The binder covers a largely helical surface of an isochorismatase-like domain-containing protein from Sphingomonadaceae, where nonpolar side chains lie among charged ones and neighboring loops.

Target sequence: MGKGKDRPADPSAGSGAALLIIDMISNMDFRHADEIAAPAEAAARRIKALRAAATRAGLPVIYVNDNFGHWGMEWPRLVEMCEASGETAATLVRLLRPRKADLFIIKPMHSGFYATNLQALLPRLGVSRLILTGMATELCVLFTAADAHMRDYSLWTPADCVASSTADGGEFALRLLRRHMGVEVRPTAERGLEDWLESSASS

Starting binder sequence: GLSPEEREKLIEKIAKNLDEEDAASLRFLAKIFEGVGTDLSKEEQKIPADMFARVLAIFAGKGKDPDAQKEFKKFFEELLQ

This is the structural model for those sequences.
Amino acid sequence: MGKGKDRPADPSAGSGAALLIIDMISNMDFRHADEIAAPAEAAARRIKALRAAATRAGLPVIYVNDNFGHWGMEWPRLVEMCEASGETAATLVRLLRPRKADLFIIKPMHSGFYATNLQALLPRLGVSRLILTGMATELCVLFTAADAHMRDYSLWTPADCVASSTADGGEFALRLLRRHMGVEVRPTAERGLEDWLESSASS
Amino acid sequence: GLSPEEREKLIEKIAKNLDEEDAASLRFLAKIFEGVGTDLSKEEQKIPADMFARVLAIFAGKGKDPDAQKEFKKFFEELLQ
Repeated sequence: MGKGKDRPADPSAGSGAALLIIDMISNMDFRHADEIAAPAEAAARRIKALRAAATRAGLPVIYVNDNFGHWGMEWPRLVEMCEASGETAATLVRLLRPRKADLFIIKPMHSGFYATNLQALLPRLGVSRLILTGMATELCVLFTAADAHMRDYSLWTPADCVASSTADGGEFALRLLRRHMGVEVRPTAERGLEDWLESSASS
Repeated sequence: GLSPEEREKLIEKIAKNLDEEDAASLRFLAKIFEGVGTDLSKEEQKIPADMFARVLAIFAGKGKDPDAQKEFKKFFEELLQ
């Protein structure tokens, strides 16, 4: 009774993949925000295109985001706060504002799986594959990927959809993902979403 | 807490089974994670240590080994002090 009704009603609900957008709704009020600002804006433009492709393919889109200590604030107000926080923050919101159909998960720490409902939500959505995007590559993206890998999710972290405080930190994190977690890291410029969905579905 | 020399010995213990580039990656990420820990409360430092321990266990080829995760957690709790 009641199972299956929690799944999105769309033609590709059985694809088994979801797009996660990690920490891209940001007030940019943290250490190293200046260093990551330009990479974050570049990644946001690529994530916007990828989100559009994910929507056309019927994939759930899930924001996994810090609340910056505002535990009593519902996420629409959190987005408004970030939009008002400065030029980079406003640009990120303009590019990636969560849409009505998108899901929004608050994470208290660095991993999207730590103390969140993500672990319960993904199986109910029929998800076994994740596309991980956002910032910082070497922190929240990396830690979320590690937890997802431990849970046997198949992963794609497109290199053009993540942002790092330093080029070296980002490269080192992507190397760990690729070499030790079997994560696909090719950028969306080299690998399209439809191609990734088709190739990983056969394994 | 651990002295700088003791931290380096722990990092070297993990790095000894890695190629040069992976060893460099480990040292760089450990330095980044140490910086994160100094910006957080002591309780929040423990949470990053748990998360980082899983990353290190994976990096060492022992991602699904609970004993390895505990060893790396202890390592990073000491590193973040």

The 81-residue minibinder lays its second and third helices across target F143, F172 and L176, with salt bridges to target D147, D152, R175 and R179. All structures and outcomes here are computed predictions, not measurements, and real binding may differ. Each candidate carries mutations in the binder and is compared with the template, the best design so far, which is replaced only when a candidate comes out ahead.

## Candidate 1

Q: Binder F28, in helix 2, rests against target D168, G169 and F172. What does F28->Y do?

A: It is predicted to weaken binding, and the binder has no reliable placement. The added hydroxyl may be hard to accommodate against this target helix.

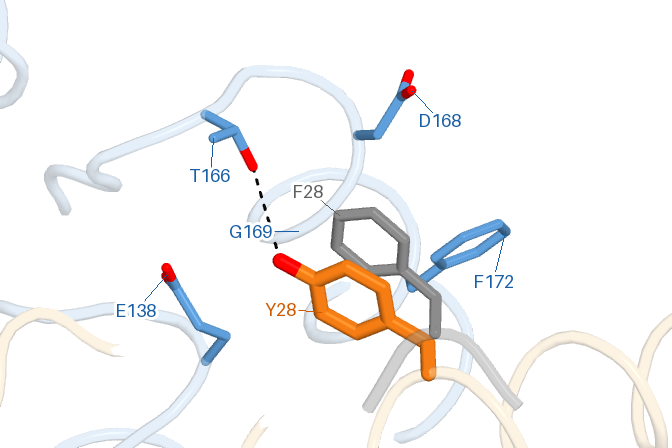
F28->Y beside target D168, G169 and F172, with the old side chain gray, the new one orange and target residues blue. These views use one predicted model apiece and draw its polar contacts as dashes; the text counts only contacts that most of the models share.

## Candidate 2

Q: In helix 2, binder L29 grazes target E138, L142 and L176. How does L29->H fare?

A: Predicted affinity decreases sharply, with no dependable bound arrangement. A polar ring probably suits these partly nonpolar surroundings poorly.

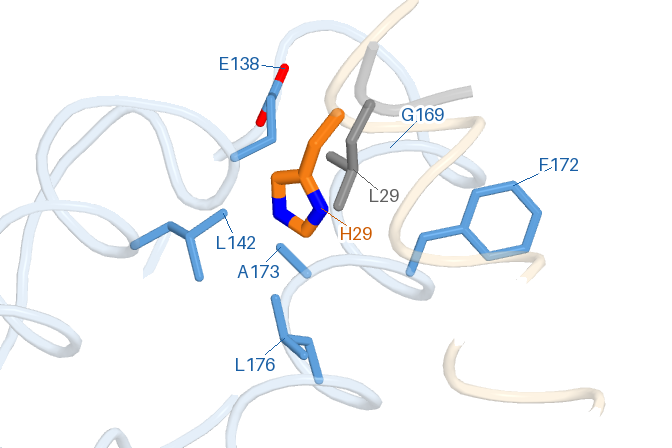
L29->H, overlaid on the template's pose, near target E138, L142 and L176.

## Candidate 3

Q: Binder loop residue D19 forms salt bridges with target R175 and R179. What follows from D19->E?

A: The calculation strongly disfavors it and leaves the docking uncertain. Since the charge is unchanged, the extra length may misplace the carboxylate or disturb the loop.

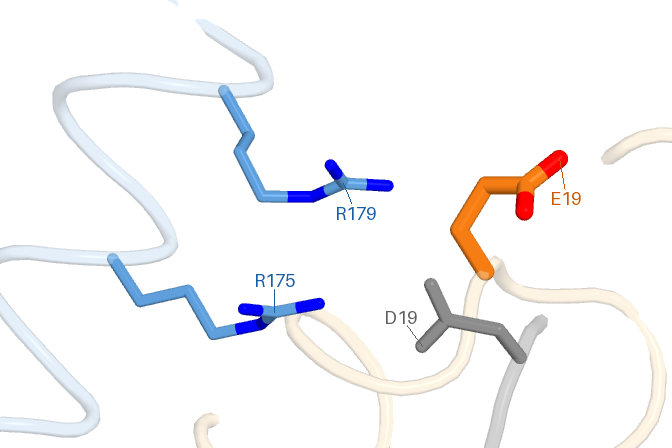
D19->E, overlaid on the template's pose, with target R175 and R179.

## Candidate 4

Q: Binder E44, in helix 3, lightly contacts target M109. How does E44->I compare?

A: It comes out behind in the prediction, without a trustworthy pose. The faint original contact does not explain the loss.

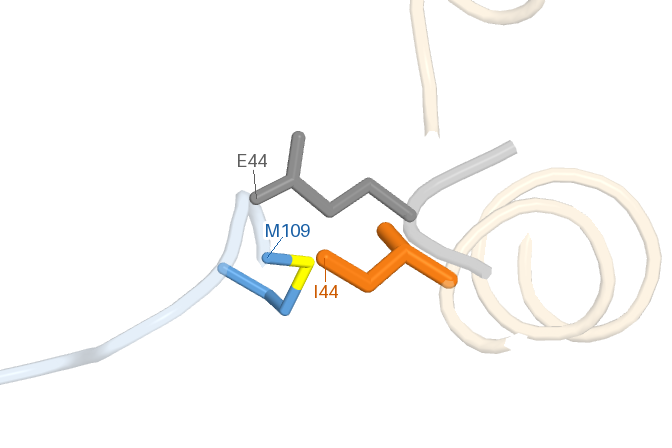
E44->I next to target M109.

## Candidate 5

Q: Binder K13, in helix 1, has no lasting target contact. What happens when K13->E reverses its charge?

A: Predicted affinity is about the same, so the template keeps K13. E13 also stays off the interface, which probably explains the tolerance despite some packing changes elsewhere.

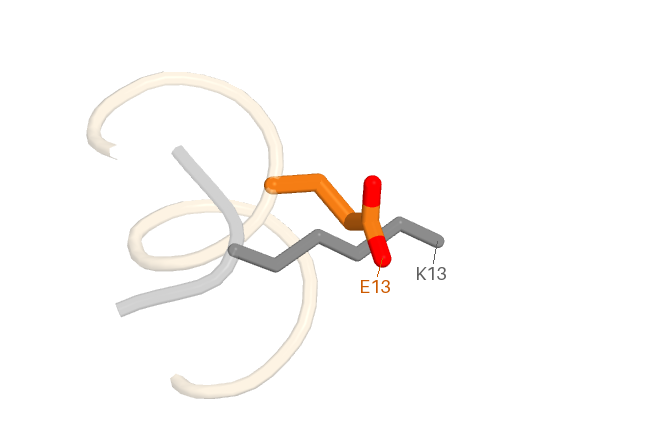
K13->E, with no target residue close enough to draw.

## Candidate 6

Q: From helix 3, binder M51 nestles against target H110, S111 and F143. What is the effect of M51->T?

A: It is expected to reduce affinity greatly, and no convincing complex emerges. Short, branched threonine probably cannot fill the space that methionine spans.

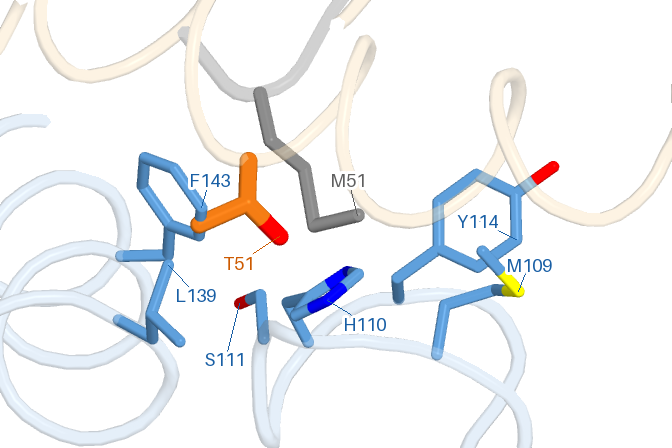
M51->T, overlaid on the template's pose, near target H110, S111 and F143.

## Candidate 7

Q: Binder A24, in helix 2, just brushes target F172. Where does A24->E rank?

A: It comes out ahead in the prediction and becomes the template. E24 has no consistent partner, but binder D22 and S25 now meet target L176, and binder L29 meets target A173. The helix may sit better, or the added negative charge may suit target R175 and R179.

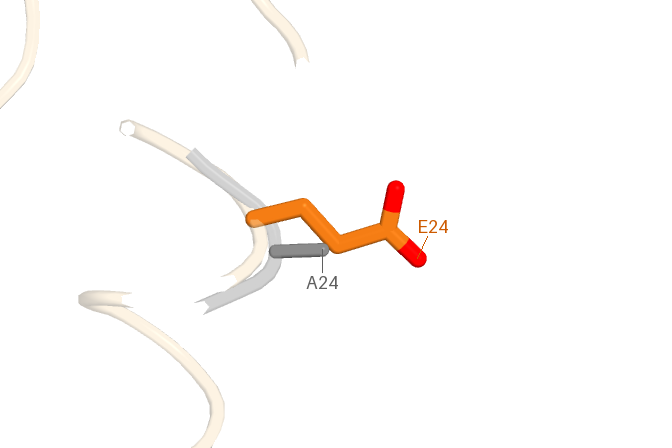
A24->E, with no target residue within drawing range.

## Candidate 8

Q: Binder loop residue K64 lies against target M150 and forms a salt bridge with target D152. What does K64->M do?

A: It is predicted to weaken binding markedly, leaving the pose unresolved. Methionine is similarly long but uncharged, so losing the salt bridge is a likely cause.

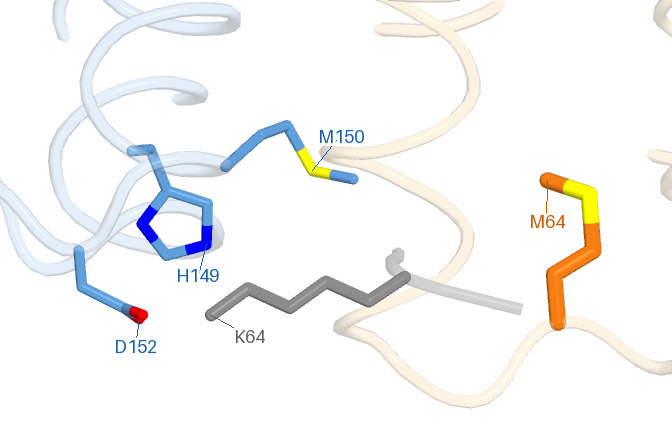
K64->M, overlaid on the template's pose, with target H149, M150 and D152.

## Candidate 9

Q: Binder L29 now contacts target F172 and A173, while binder D50, in helix 3, skims target Y114. How do L29->F and D50->N fare together?

A: The pair falls far behind in the prediction, with no reliable docking. The larger ring may crowd the interface, or the lost charge may matter; the two effects cannot be separated.

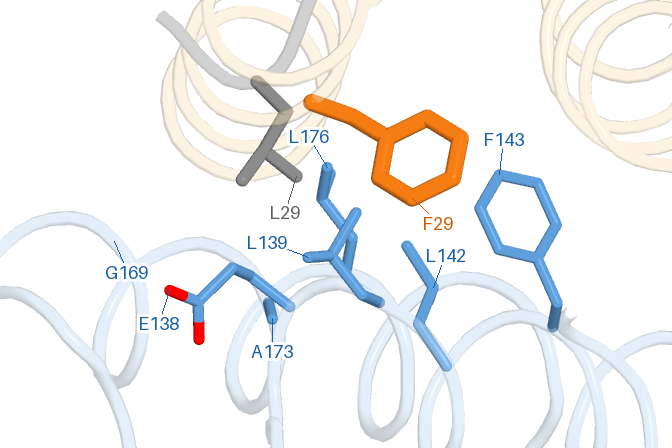
L29->F, overlaid on the template's pose, among target L142, F143, A173 and L176.

## Candidate 10

Q: Binder F52, in helix 3, presses against target F143. What comes of F52->Y?

A: Predicted affinity decreases steeply, and the binder's position becomes uncertain. Burying a hydroxyl in this nonpolar contact is probably costly.

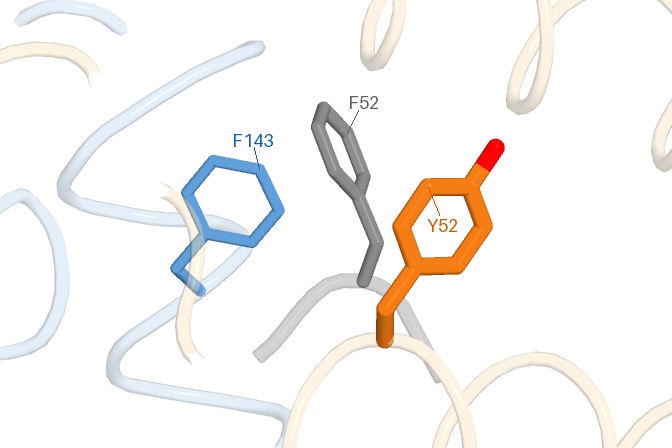
F52->Y beside target F143.

## Candidate 11

Q: Binder E21, in helix 2, lies along target R175 and pairs with its charge, while binder F59, in helix 3, contacts target L176, H180 and M181. What do E21->D and F59->L do together?

A: They are expected to enhance affinity greatly, and both enter the template. D21 only grazes target R175 and R179, as L59 does target L176 and H180. The binder shifts, bringing its I32 onto target F172 and its V55 onto target L176, while its D22 and S25 lose some packing. Smaller side chains may allow a better overall fit, though neither mutation can be credited alone.

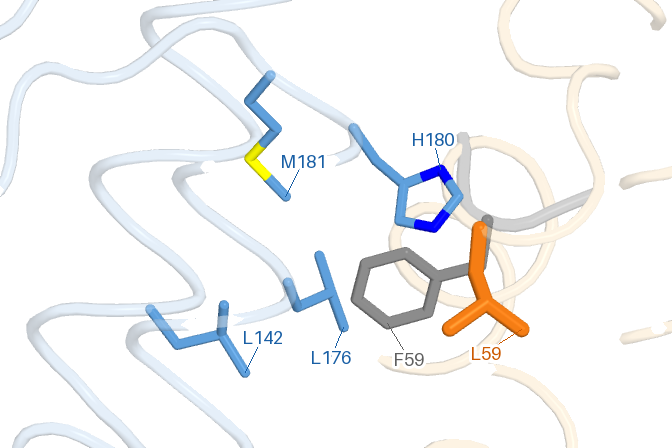
F59->L near target L176, H180 and M181.

## Candidate 12

Q: Binder I32, in helix 2, sits against target E138, L139 and F172. How does I32->F compare?

A: The calculation disfavors it. F32 retains target E138 and L139 but loses target F172, although binder F28 gains contact with target G169. Isoleucine's compact, nonpolar shape seems to fit better.

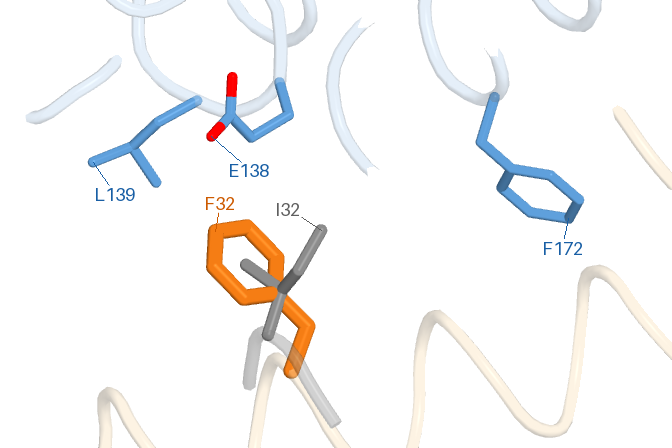
I32->F with target E138, L139 and F172.

## Candidate 13

Q: Binder R54, in helix 3, makes a salt bridge with target D147. What follows from R54->K?

A: It is predicted to weaken binding substantially. K54 keeps the bridge but lies near positively charged target R151. The pose shifts, separating binder I32, F52 and V55 from target F172, F143 and L176, respectively. Repulsion and lost packing may both contribute.

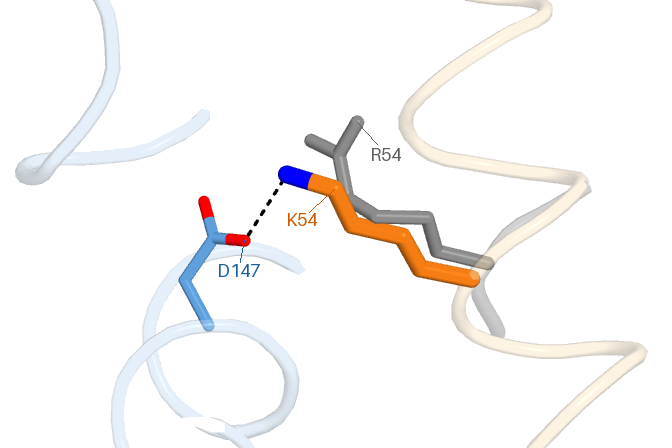
R54->K beside target D147.

## Candidate 14

Q: Binder E24 now forms a salt bridge with target R175, and binder F52 rests on target F143. Where does the pair E24->T and F52->A rank?

A: It comes out far behind in the prediction. Both new side chains scarcely reach those partners, and binder S25 loses its contacts with target F172 and R175. Gains elsewhere, including a hydrogen bond from binder T38 to target R31, apparently cannot compensate. Either mutation, or both, could be responsible.

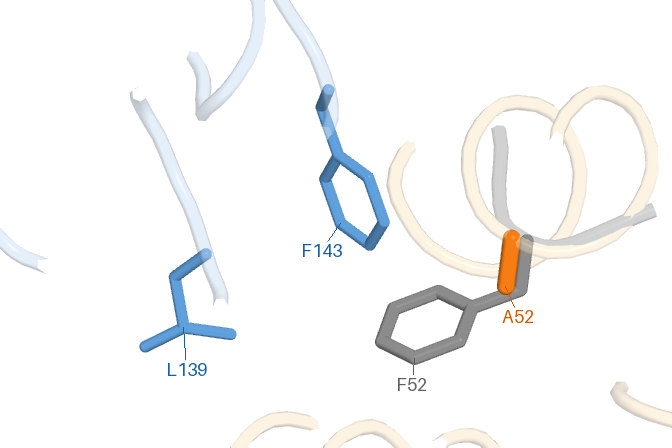
F52->A near target L139 and F143.

## Candidate 15

Q: Binder A30, in helix 2, makes no persistent target contact. What does A30->V do?

A: The prediction is essentially level, and the template keeps A30. V30 does not engage the target either, which may explain the tolerance, although binder S25 loses a hydrogen bond to target R175.

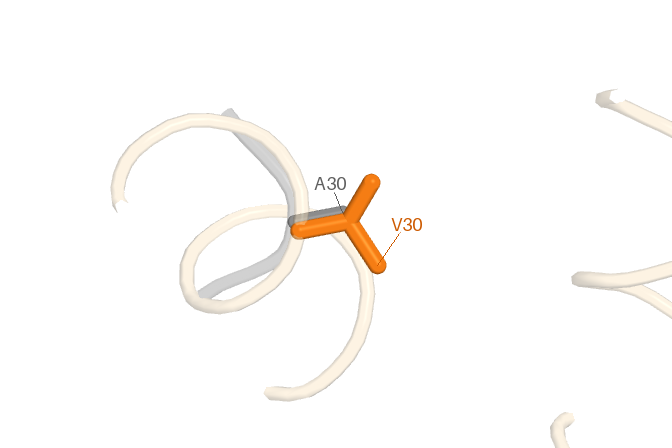
A30->V, with no target residue near enough to show.

## Candidate 16

Q: Binder V36, in helix 2, lightly touches target H110 and L139. How does V36->S fare?

A: It is expected to reduce affinity severely, and no dependable pose is found. Even a light nonpolar contact may matter here, and small, polar serine would replace it poorly.

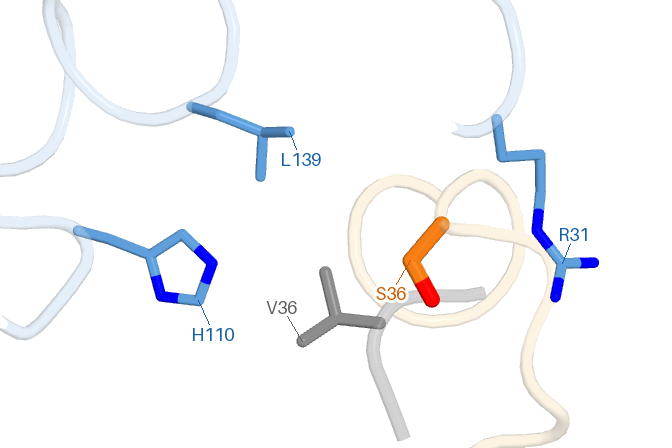
V36->S, overlaid on the template's pose, with target R31, H110 and L139.

## Candidate 17

Q: Binder I32 spans target E138, L139 and F172. What is the effect of I32->N?

A: It is heavily disfavored by the calculation, which cannot place the binder reliably. Together with I32->F, this suggests that the position needs both nonpolar character and a suitable shape.

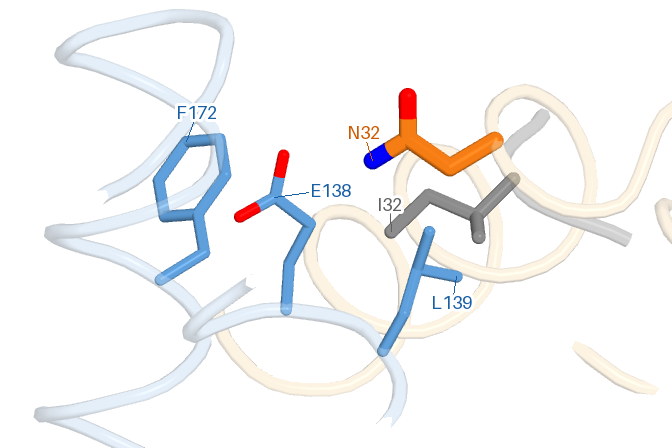
I32->N among target E138, L139 and F172.

## Candidate 18

Q: Binder P48, in helix 3, brushes target M109. What comes of P48->S?

A: Predicted affinity increases, and the mutation is kept. S48 forms a hydrogen bond with target H110, and binder V36 takes over from binder I32 against target L139. The new bond probably helps, and removing proline may also relax the helix.

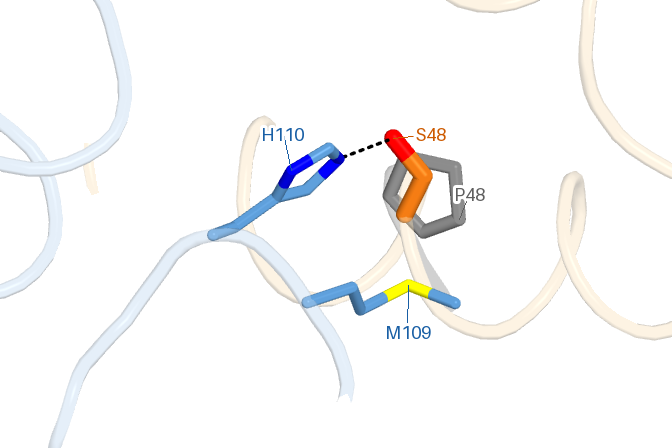
P48->S beside target M109 and H110.

## What the target wants

The best design overall is candidate 18, carrying E21->D, A24->E, P48->S and F59->L. It comes out far ahead of the starting binder in the prediction, with a confidently modelled interface.

Final binder sequence: GLSPEEREKLIEKIAKNLDEDDAESLRFLAKIFEGVGTDLSKEEQKISADMFARVLAILAGKGKDPDAQKEFKKFFEELLQ

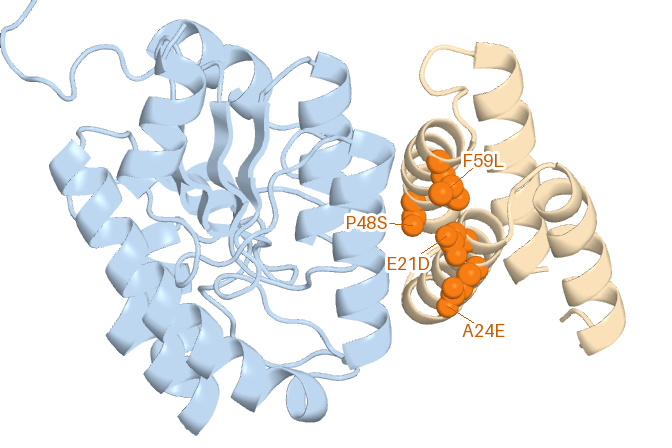
The whole final complex, with the target pale blue, the binder pale orange and side chains that differ from the start as orange spheres.

The predictions favor a nonpolar core. Binder F28, L29 and I32 cover target F172, binder V36 meets target L139, and binder M51, F52 and V55 surround target F143. Binder I58 and L59 extend this surface to target H180, with L59 favored in combination with D21.

Around that core, they favor complementary polar groups: acidic binder D19, D21 and D22 facing target R179, binder E24 facing target R175, and binder S48 bonding to target H110. Arginine is preferred at binder position 54, opposite target D147, and lysine at 64, although its bridge to target D152 is not seen in the final interface.

The calculations discourage polar replacements at binder positions 29, 32, 36 and 51, added hydroxyls at 28 and 52, an aromatic ring at 32 and isoleucine at 44. Even the charge-preserving D19->E and R54->K are strongly disfavored, suggesting that this target needs side-chain geometry matched as well as charge.